The target is a PqqD family protein from Microbacterium, possibly a single domain of it, and the binder is a nanobody.

Target sequence: MTHSTPVWQRSPGIGWTRDGSTAYIALPARMTPFAVIRLSDVGVAIWELIDGLRDEDEIVSEIVRVWEADEADVRPTVASFIDALATKGVVQPSDG

Starting nanobody: EVQLVESGGGLVQAGGSLRLSCVASGIIPSSDEMAWYRQPPGNERDWVATIRGEVTEYADSVKGRFTVSRDNAKNTLYLQMNSLEPEDTATYYCWDSKRKIWGQGTLVTVSS

Computed backbone of the complex, before any changes:
């Protein structure tokens, strides 16, 4: 079986801490030592599914299933979220 | 053609709160990155916070005190500033990263 999109994982050395329904991502000193990333409750849900085992379609499917949400809303949200974190080096393809 | 106008600045005592607004003259998709910067008197313009969709990012100096948010229906970016300190005194600017557009700025003065 091949994936039509990359399987996504969290970048090595990235830590995070939940704060109620939201979360903070701790950045390694080599990235942005004076900054912190915060995730909304929706962002945390997506973040927890970025595990090195799921591609974007699988993440979308799980969010749709668990949150009972409309795929037409979920898909662009997941895509934008992954792109935002990938641009910052926080997530990366696991099998590229 | 998009213009950004900040408001909500003013004089506030240390420990106080302010909410800044940045109204865009056109639609800015939530997937586009918007940011707040500030320029303390006599200093360079420093990055404060960034928002793109469900992801926000904060300078360490404002973490836990400032919150950036967006109301897409109103084309408005917000900066909620709590537990203000005299070191937060600056002109605050709204920034559209994709279009490379600055707002005019709004002055925040925090007195001890």
């Amino acid at each position: 079986m091949t994936h039509s999109t990359p399987v996504w994982q969290r970048s090595p050395g990235i830590g995070w801490t939940r704060d109620g329904s939201t979360a903070y991502i701790a950045l390694p000193a080599r990235m942005t030592p004076f900054a912190v990333i915060r995730l909304s409750d929706v962002g945390v849900a997506i973040w927890e599914l970025i595990d090195g085992l799921r591609d974007e379609d699988e993440i979308v499917s799980e969010i749709v299933r668990v949150w009972e949400a409309d795929e037409a809303d979920v898909r662009p949200t997941v895509a934008s979220f992954i792109d935002a974190l990938a641009t910052k080096g926080v997530v990366q393809p696991s099998d590229g | 053609e998009v213009q950004l106008v900040e408001s909500g600045g003013g004089l506030v005592q240390a420990g106080g709160s302010l909410r800044l607004s940045c109204v865009a003259s056109g639609i800015i998709p939530s997937s586009d990155e918007m940011a707040w910067y500030r320029q303390p008197p006599g200093n360079e313009r420093d990055w404060v916070a960034t928002i793109r969709g469900e992801v926000t990012e904060y300078a360490d100096s404002v973490k836990g005190r400032f919150t950036v948010s967006r109301d897409n229906a109103k084309n408005t970016l917000y900066l909620q500033m709590n537990s203000l300190e005299p070191e937060d005194t600056a002109t605050y600017y709204c920034w559209d990263s994709k279009r490379k557009i600055w707002g005019q700025g709004t002055l925040v003065t925090v007195s001890s």

The site spans a target strand, Ala35 to Leu39, nearby loops, and helices bearing Val42, Phe81 and Leu85. Numbering is sequential along each chain, not by an antibody scheme. All structures and outcomes here are computed, not measured. Every mutation is in the nanobody, and each candidate is compared with the parent sequence, the best design so far.

Problem: Does Glu54→Tyr/Tyr58→Leu, both in CDR2, outperform the parent sequence?

Solution: No, it is predicted to underperform badly. In the parent, Glu54 hydrogen-bonds to target Ser40, while Tyr58 pairs backbones with target Val36 and lies against Arg38. The candidate has no reliable pose, and neither mutation can be singled out.

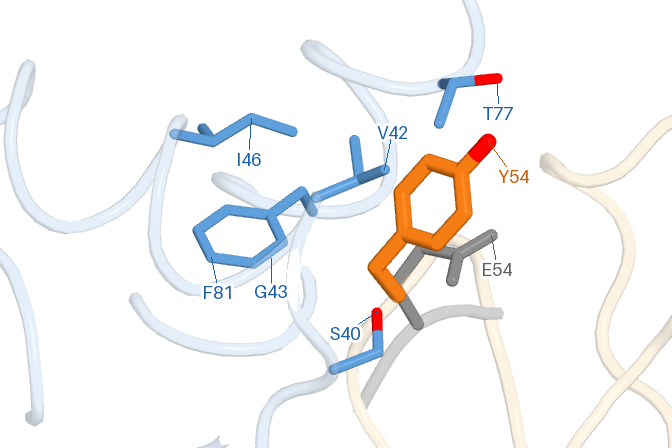
Glu54→Tyr near target Ser40, Val42 and Phe81, with the old side chain gray, the new one orange and target residues blue. Each close-up shows one of several predicted models, with close polar atoms joined by dashes; the text follows the consensus of the predictions, so the two can differ.

Problem: Keep, cut or indifferent on Arg52→Glu/Thr56→Ile, in CDR2?

Solution: Cut; predicted binding worsens sharply. Arg52 forms a salt bridge with target Asp83, and Thr56 hydrogen-bonds to the backbone of target Arg38. No dependable pose emerges. An acid facing Asp83 may be repelled, though Ile56 could also contribute.

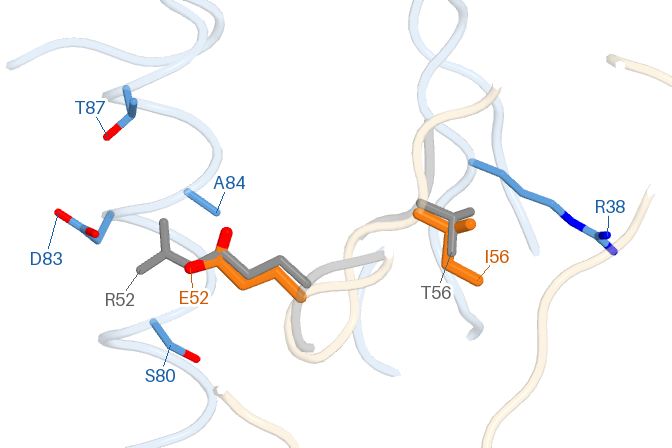
Arg52→Glu/Thr56→Ile with target Arg38 and Asp83.

Problem: Is Tyr58→Asn alone an upgrade?

Solution: No, a predicted downgrade, with an uncertain pose. Small, polar asparagine probably cannot replace the ring lying against target Arg38.

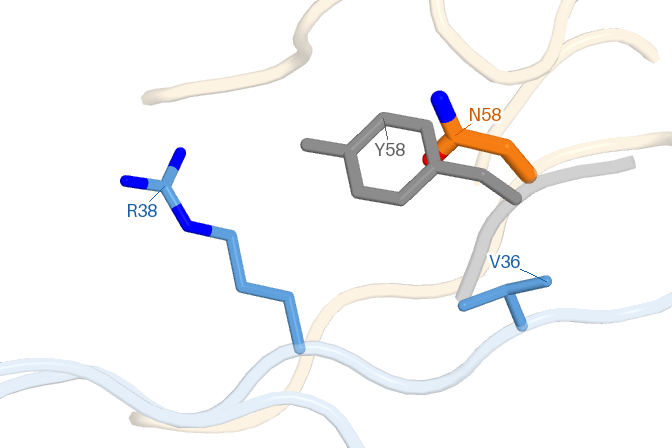
Tyr58→Asn beside target Val36 and Arg38.

Problem: Does Ser31→Trp/Ala59→Tyr, in CDR1 and CDR2 respectively, outperform the parent sequence?

Solution: Yes, it is predicted to outperform, and becomes the parent. Ser31 and Ala59 only graze the target. Trp31 now rests on target Pro76 and makes a backbone hydrogen bond with Ser80, while Tyr59 meets target Phe34. Arg52 also gains a bond to Ser80. The rings plausibly bury more surface, but their contributions cannot be separated.

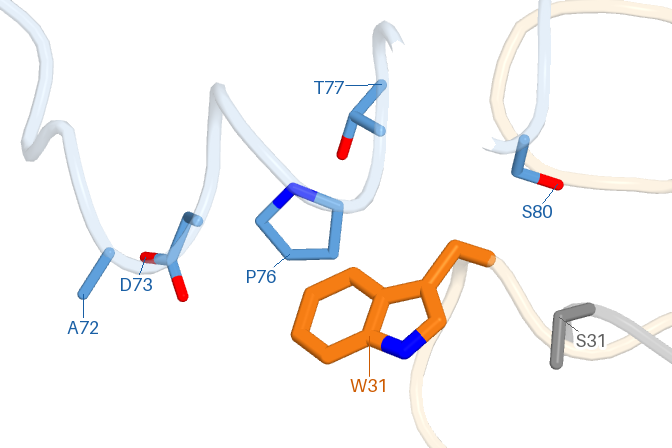
Ser31→Trp near target Pro76, Thr77 and Ser80.

Problem: What is the call on Arg52→Gln: keep, cut or indifferent?

Solution: Indifferent; predicted binding is flat, so the parent stays. Glutamine loses the salt bridge to target Asp83 but hydrogen-bonds to Ser80 and touches Ala84, which may compensate.

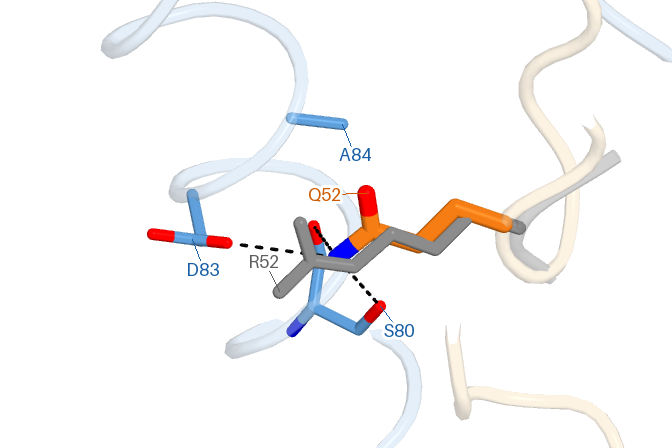
Arg52→Gln with target Ser80, Asp83 and Ala84.

Problem: Is Thr56→Asp an upgrade?

Solution: No, more of a sidegrade in the prediction, and it is not retained. Aspartate keeps the backbone pairing with target Arg38 and trades threonine's other hydrogen bond for a salt bridge, apparently an even exchange.

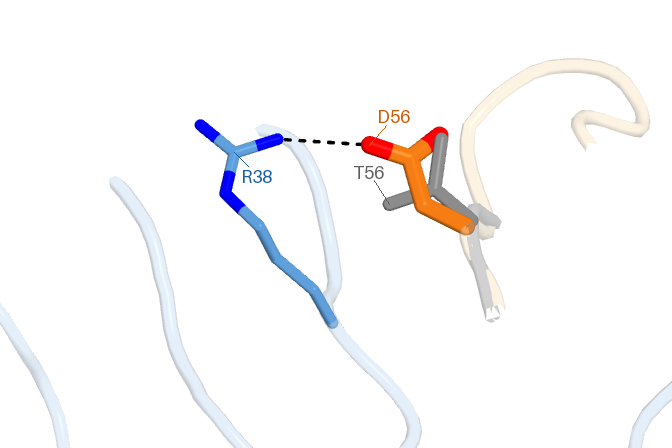
Thr56→Asp beside target Arg38.

Problem: Does Arg52→Trp/Val55→Glu, in CDR2, outperform the parent sequence?

Solution: No, it is predicted to fall far short, and cannot be placed confidently. Val55 sits among target Leu39, Phe81 and Leu85, where burying a charge should be costly. Tryptophan also removes the polar contacts of Arg52, so the cause remains unresolved.

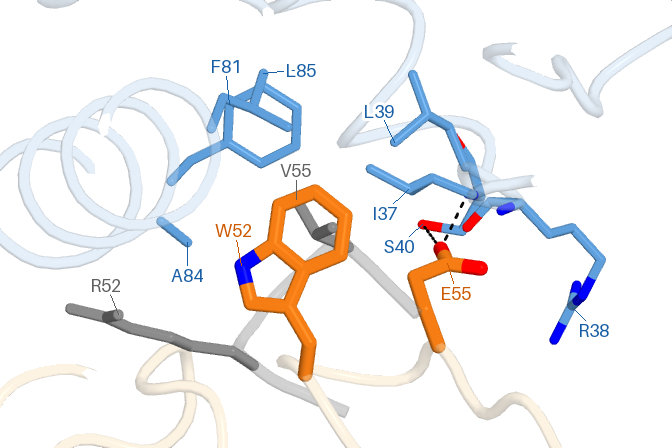
Arg52→Trp/Val55→Glu near target Leu39, Phe81 and Leu85.

Problem: Keep, cut or indifferent on Arg52→Asn?

Solution: Cut; predicted binding worsens. Asparagine retains a hydrogen bond to target Ser80 but loses the Asp83 salt bridge and the close packing. Shorter than glutamine, it may cover too little of the helix.

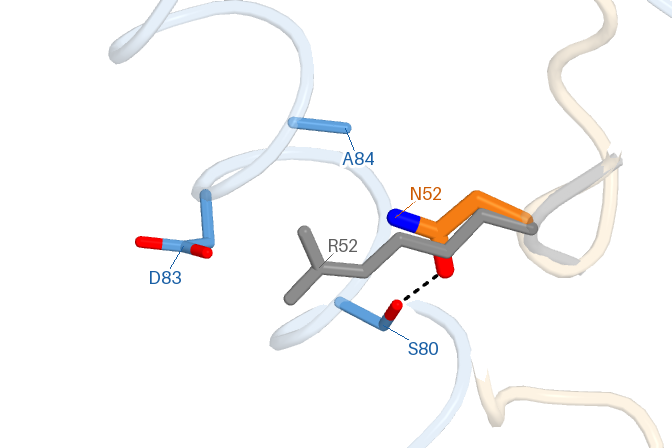
Arg52→Asn with target Ser80, Asp83 and Ala84.

Problem: Is Tyr58→Asn/Tyr59→Trp an upgrade?

Solution: No, a large predicted downgrade, without a trustworthy pose. The parent's tyrosines meet target Val36 and Phe34. Asn58 has already fared poorly alone, so the effect of Trp59 is unclear.

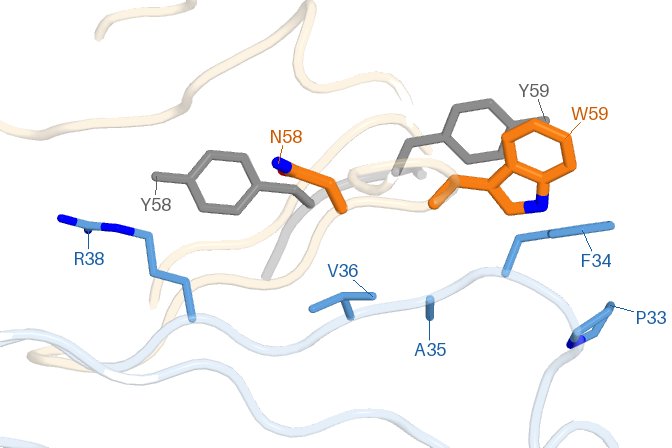
Tyr58→Asn/Tyr59→Trp along target Phe34, Val36 and Arg38.

Problem: Does Thr56→Glu outperform the parent sequence?

Solution: Yes, it is predicted to outperform, and is carried forward. Like aspartate, glutamate keeps the backbone pairing and forms a salt bridge with target Arg38. It also lies against that arginine, so its extra length likely supplies the advantage.

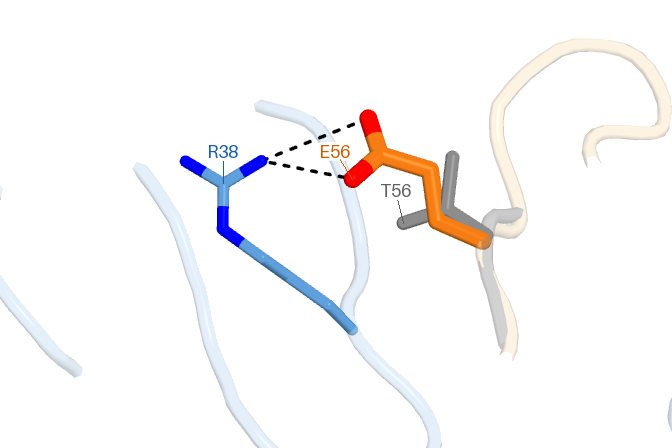
Thr56→Glu beside target Arg38.

Problem: What is the call on Arg52→Glu alone: keep, cut or indifferent?

Solution: Cut; predicted binding worsens greatly. Arginine's contacts with the target helix disappear, and a negative charge now sits close to target Asp83. Repulsion is the likely cause.

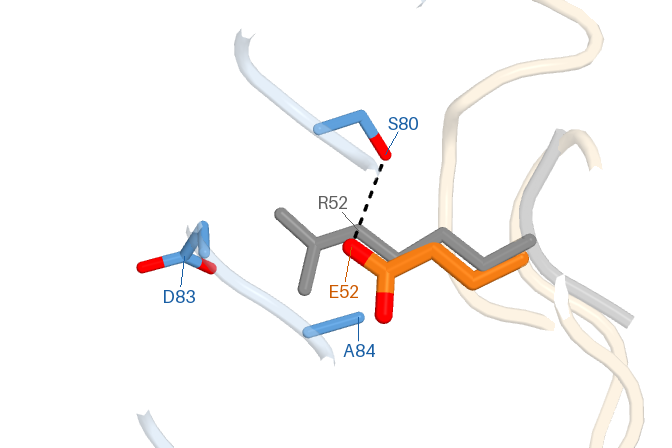
Arg52→Glu with target Ser80, Asp83 and Ala84.

Problem: Is Arg52→Ile an upgrade?

Solution: No, a predicted sidegrade, leaving the parent unchanged. Isoleucine only brushes target Ser80 and Ala84, while Trp31 gains contact with target Asp73. The salt bridge again looks dispensable, though the contacts do not explain why isoleucine fares better than asparagine.

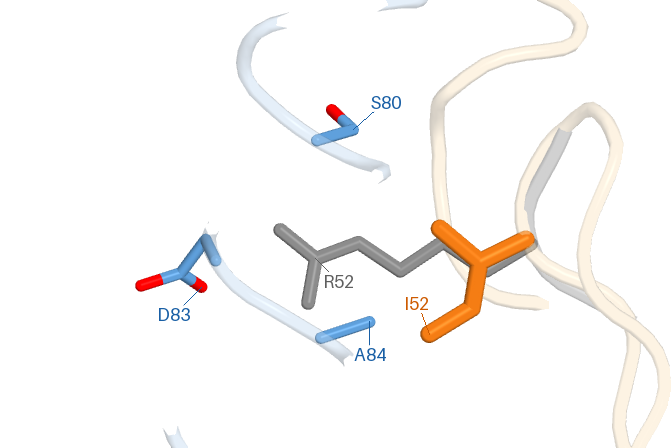
Arg52→Ile with target Ser80, Asp83 and Ala84.

Problem: Does Val55→Ile outperform the parent sequence?

Solution: Yes, it is predicted to outperform, and becomes the parent. Isoleucine still meets target Phe81 and Leu85, though here it loses valine's contact with Leu39. Its extra carbon may fill the hydrophobic patch better, but the contacts alone do not show why it gains.

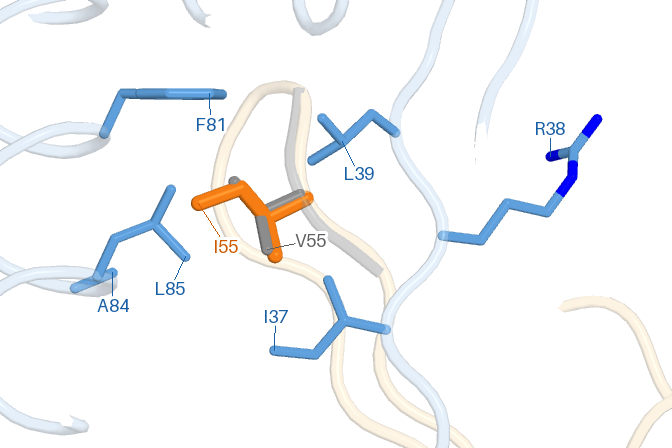
Val55→Ile among target Leu39, Phe81 and Leu85.

Problem: Keep, cut or indifferent on Tyr58→Asn in this parent?

Solution: Cut; predicted binding worsens. Asparagine merely skims target Phe34, Ala35 and Val36, losing both the backbone bond to Val36 and the contact with Arg38. The ring probably helps hold this stretch against the target strand.

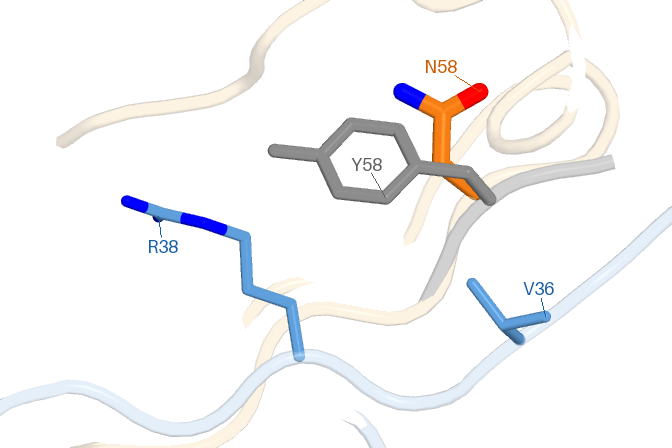
Tyr58→Asn beside target Val36 and Arg38.

Problem: Is Arg52→Gln/Glu54→Leu an upgrade?

Solution: Yes, a predicted upgrade, and both mutations are carried forward. Leu54 gives up the hydrogen bonds to target Ser40 and nestles against Val42, Thr77 and Phe81. Gln52 drops the salt bridge and hardly reaches the target, while Trp31 shifts from target Pro76 to lie against Ser80 and Phe81. Gln52 was neutral in an earlier parent, which points toward the hydrophobic leucine, but Leu54 is not tested alone.

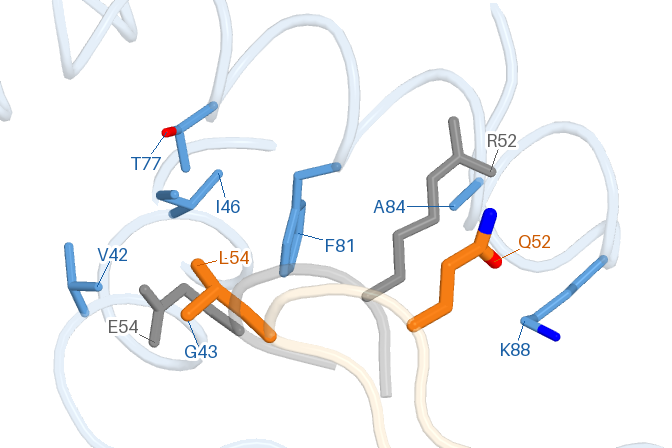
Arg52→Gln/Glu54→Leu near target Val42, Thr77, Phe81 and Ala84.

Problem: Does Trp31→Tyr, in CDR1, outperform the parent sequence?

Solution: No, it is predicted to underperform by a wide margin. Tryptophan covers target Ser80 and Phe81, whereas tyrosine makes only faint contact with Ser80. The larger double ring seems necessary to reach Phe81.

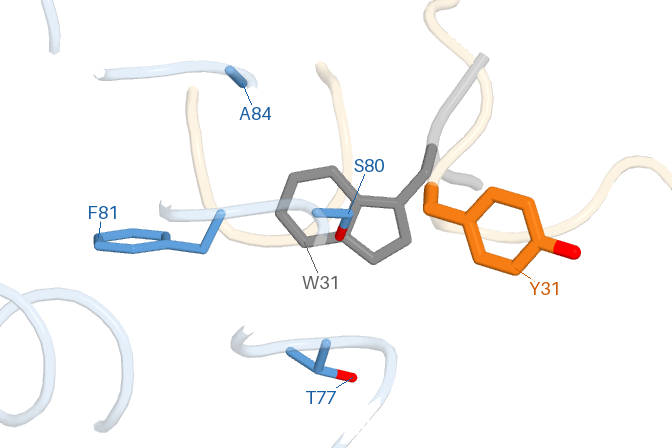
Trp31→Tyr near target Ser80 and Phe81.

Problem: What is the call on Leu54→Arg/Glu57→Asp, in CDR2: keep, cut or indifferent?

Solution: Cut; predicted binding worsens steeply, and no credible pose remains. Arginine would bring a charge to the largely nonpolar surface under Leu54. Aspartate may be too short to preserve the contact of Glu57 with target Leu27 and its salt bridge to Lys88. Either could be responsible.

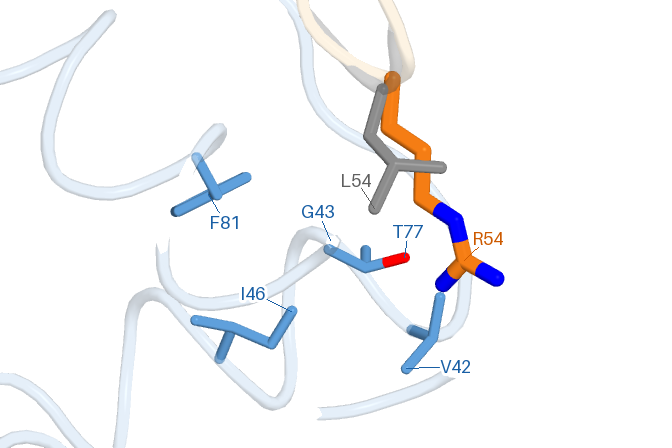
Leu54→Arg, laid onto the earlier design's pose, near target Val42, Thr77 and Phe81.

Problem: Is Ile55→Val/Glu56→Thr an upgrade?

Solution: No, a large predicted downgrade. Thr56 loses the salt bridge and packing with target Arg38. Val55 touches target Ala84 instead of Leu39, which Ile55 reaches in this parent, and both Trp31 and Leu54 lose target Phe81. Reversing these earlier gains together seems to loosen the surrounding hydrophobic cluster.

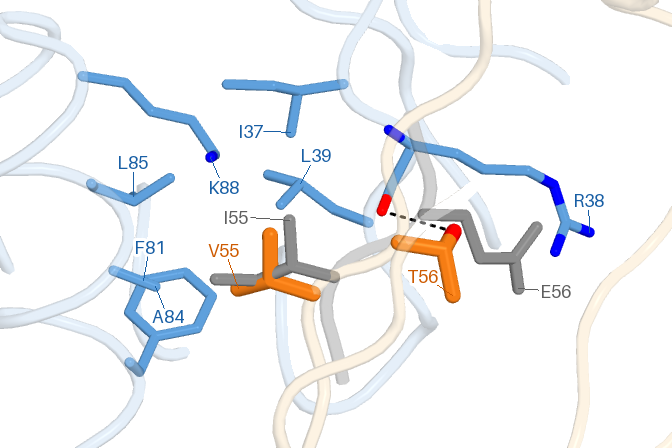
Ile55→Val/Glu56→Thr near target Arg38, Leu39, Phe81 and Leu85.

Problem: Does Ile55→Leu outperform the parent sequence?

Solution: No, it is predicted to do far worse. Leucine keeps target Phe81 and Leu85 but exchanges Leu39 for Ala84. That small shift hardly explains the size of the loss. Valine and isoleucine both branch next to the backbone, a shape that may suit this strand pairing better.

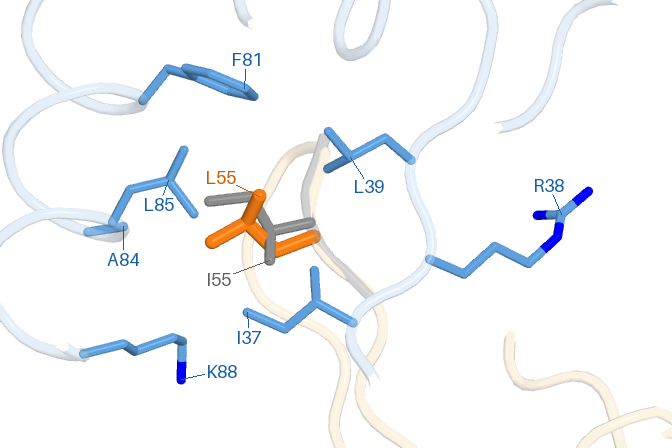
Ile55→Leu among target Leu39, Phe81, Ala84 and Leu85.

The best design overall carries Ser31→Trp/Arg52→Gln/Glu54→Leu/Val55→Ile/Thr56→Glu/Ala59→Tyr. It is predicted to bind far better than the starting nanobody, with a confidently modelled interface.

Final nanobody: EVQLVESGGGLVQAGGSLRLSCVASGIIPSWDEMAWYRQPPGNERDWVATIQGLIEEYYDSVKGRFTVSRDNAKNTLYLQMNSLEPEDTATYYCWDSKRKIWGQGTLVTVSS

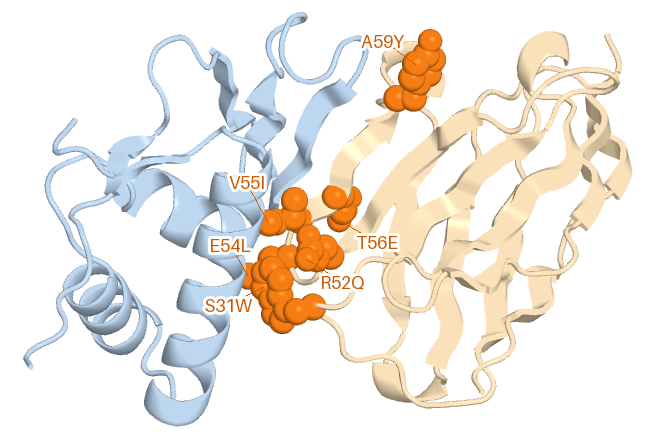
The final complex, with the target pale blue, the binder pale orange and side chains that differ from the start as orange spheres.

The predictions favor a binder that pairs with the target's strand and covers the hydrophobic patch beside it. Nanobody Glu56, Tyr58 and framework Asp60 make backbone bonds to target Arg38, Val36 and Phe34. Position 56 does best with a long acid and position 58 with its tyrosine ring, both lying against Arg38. Nanobody Glu57 pairs with target Lys88 and Tyr59 rests on Phe34, although neither is tested alone.

Around target Phe81, the predictions favor a large aromatic tryptophan at nanobody position 31, branched isoleucine at 55 and, less directly, hydrophobic leucine at 54. Position 52 tolerates arginine, glutamine or isoleucine. They disfavor glutamate or asparagine at 52, tyrosine at 31, leucine at 55 and asparagine at 58. New charges within the hydrophobic patch also look unfavorable, though that evidence comes only from paired mutations.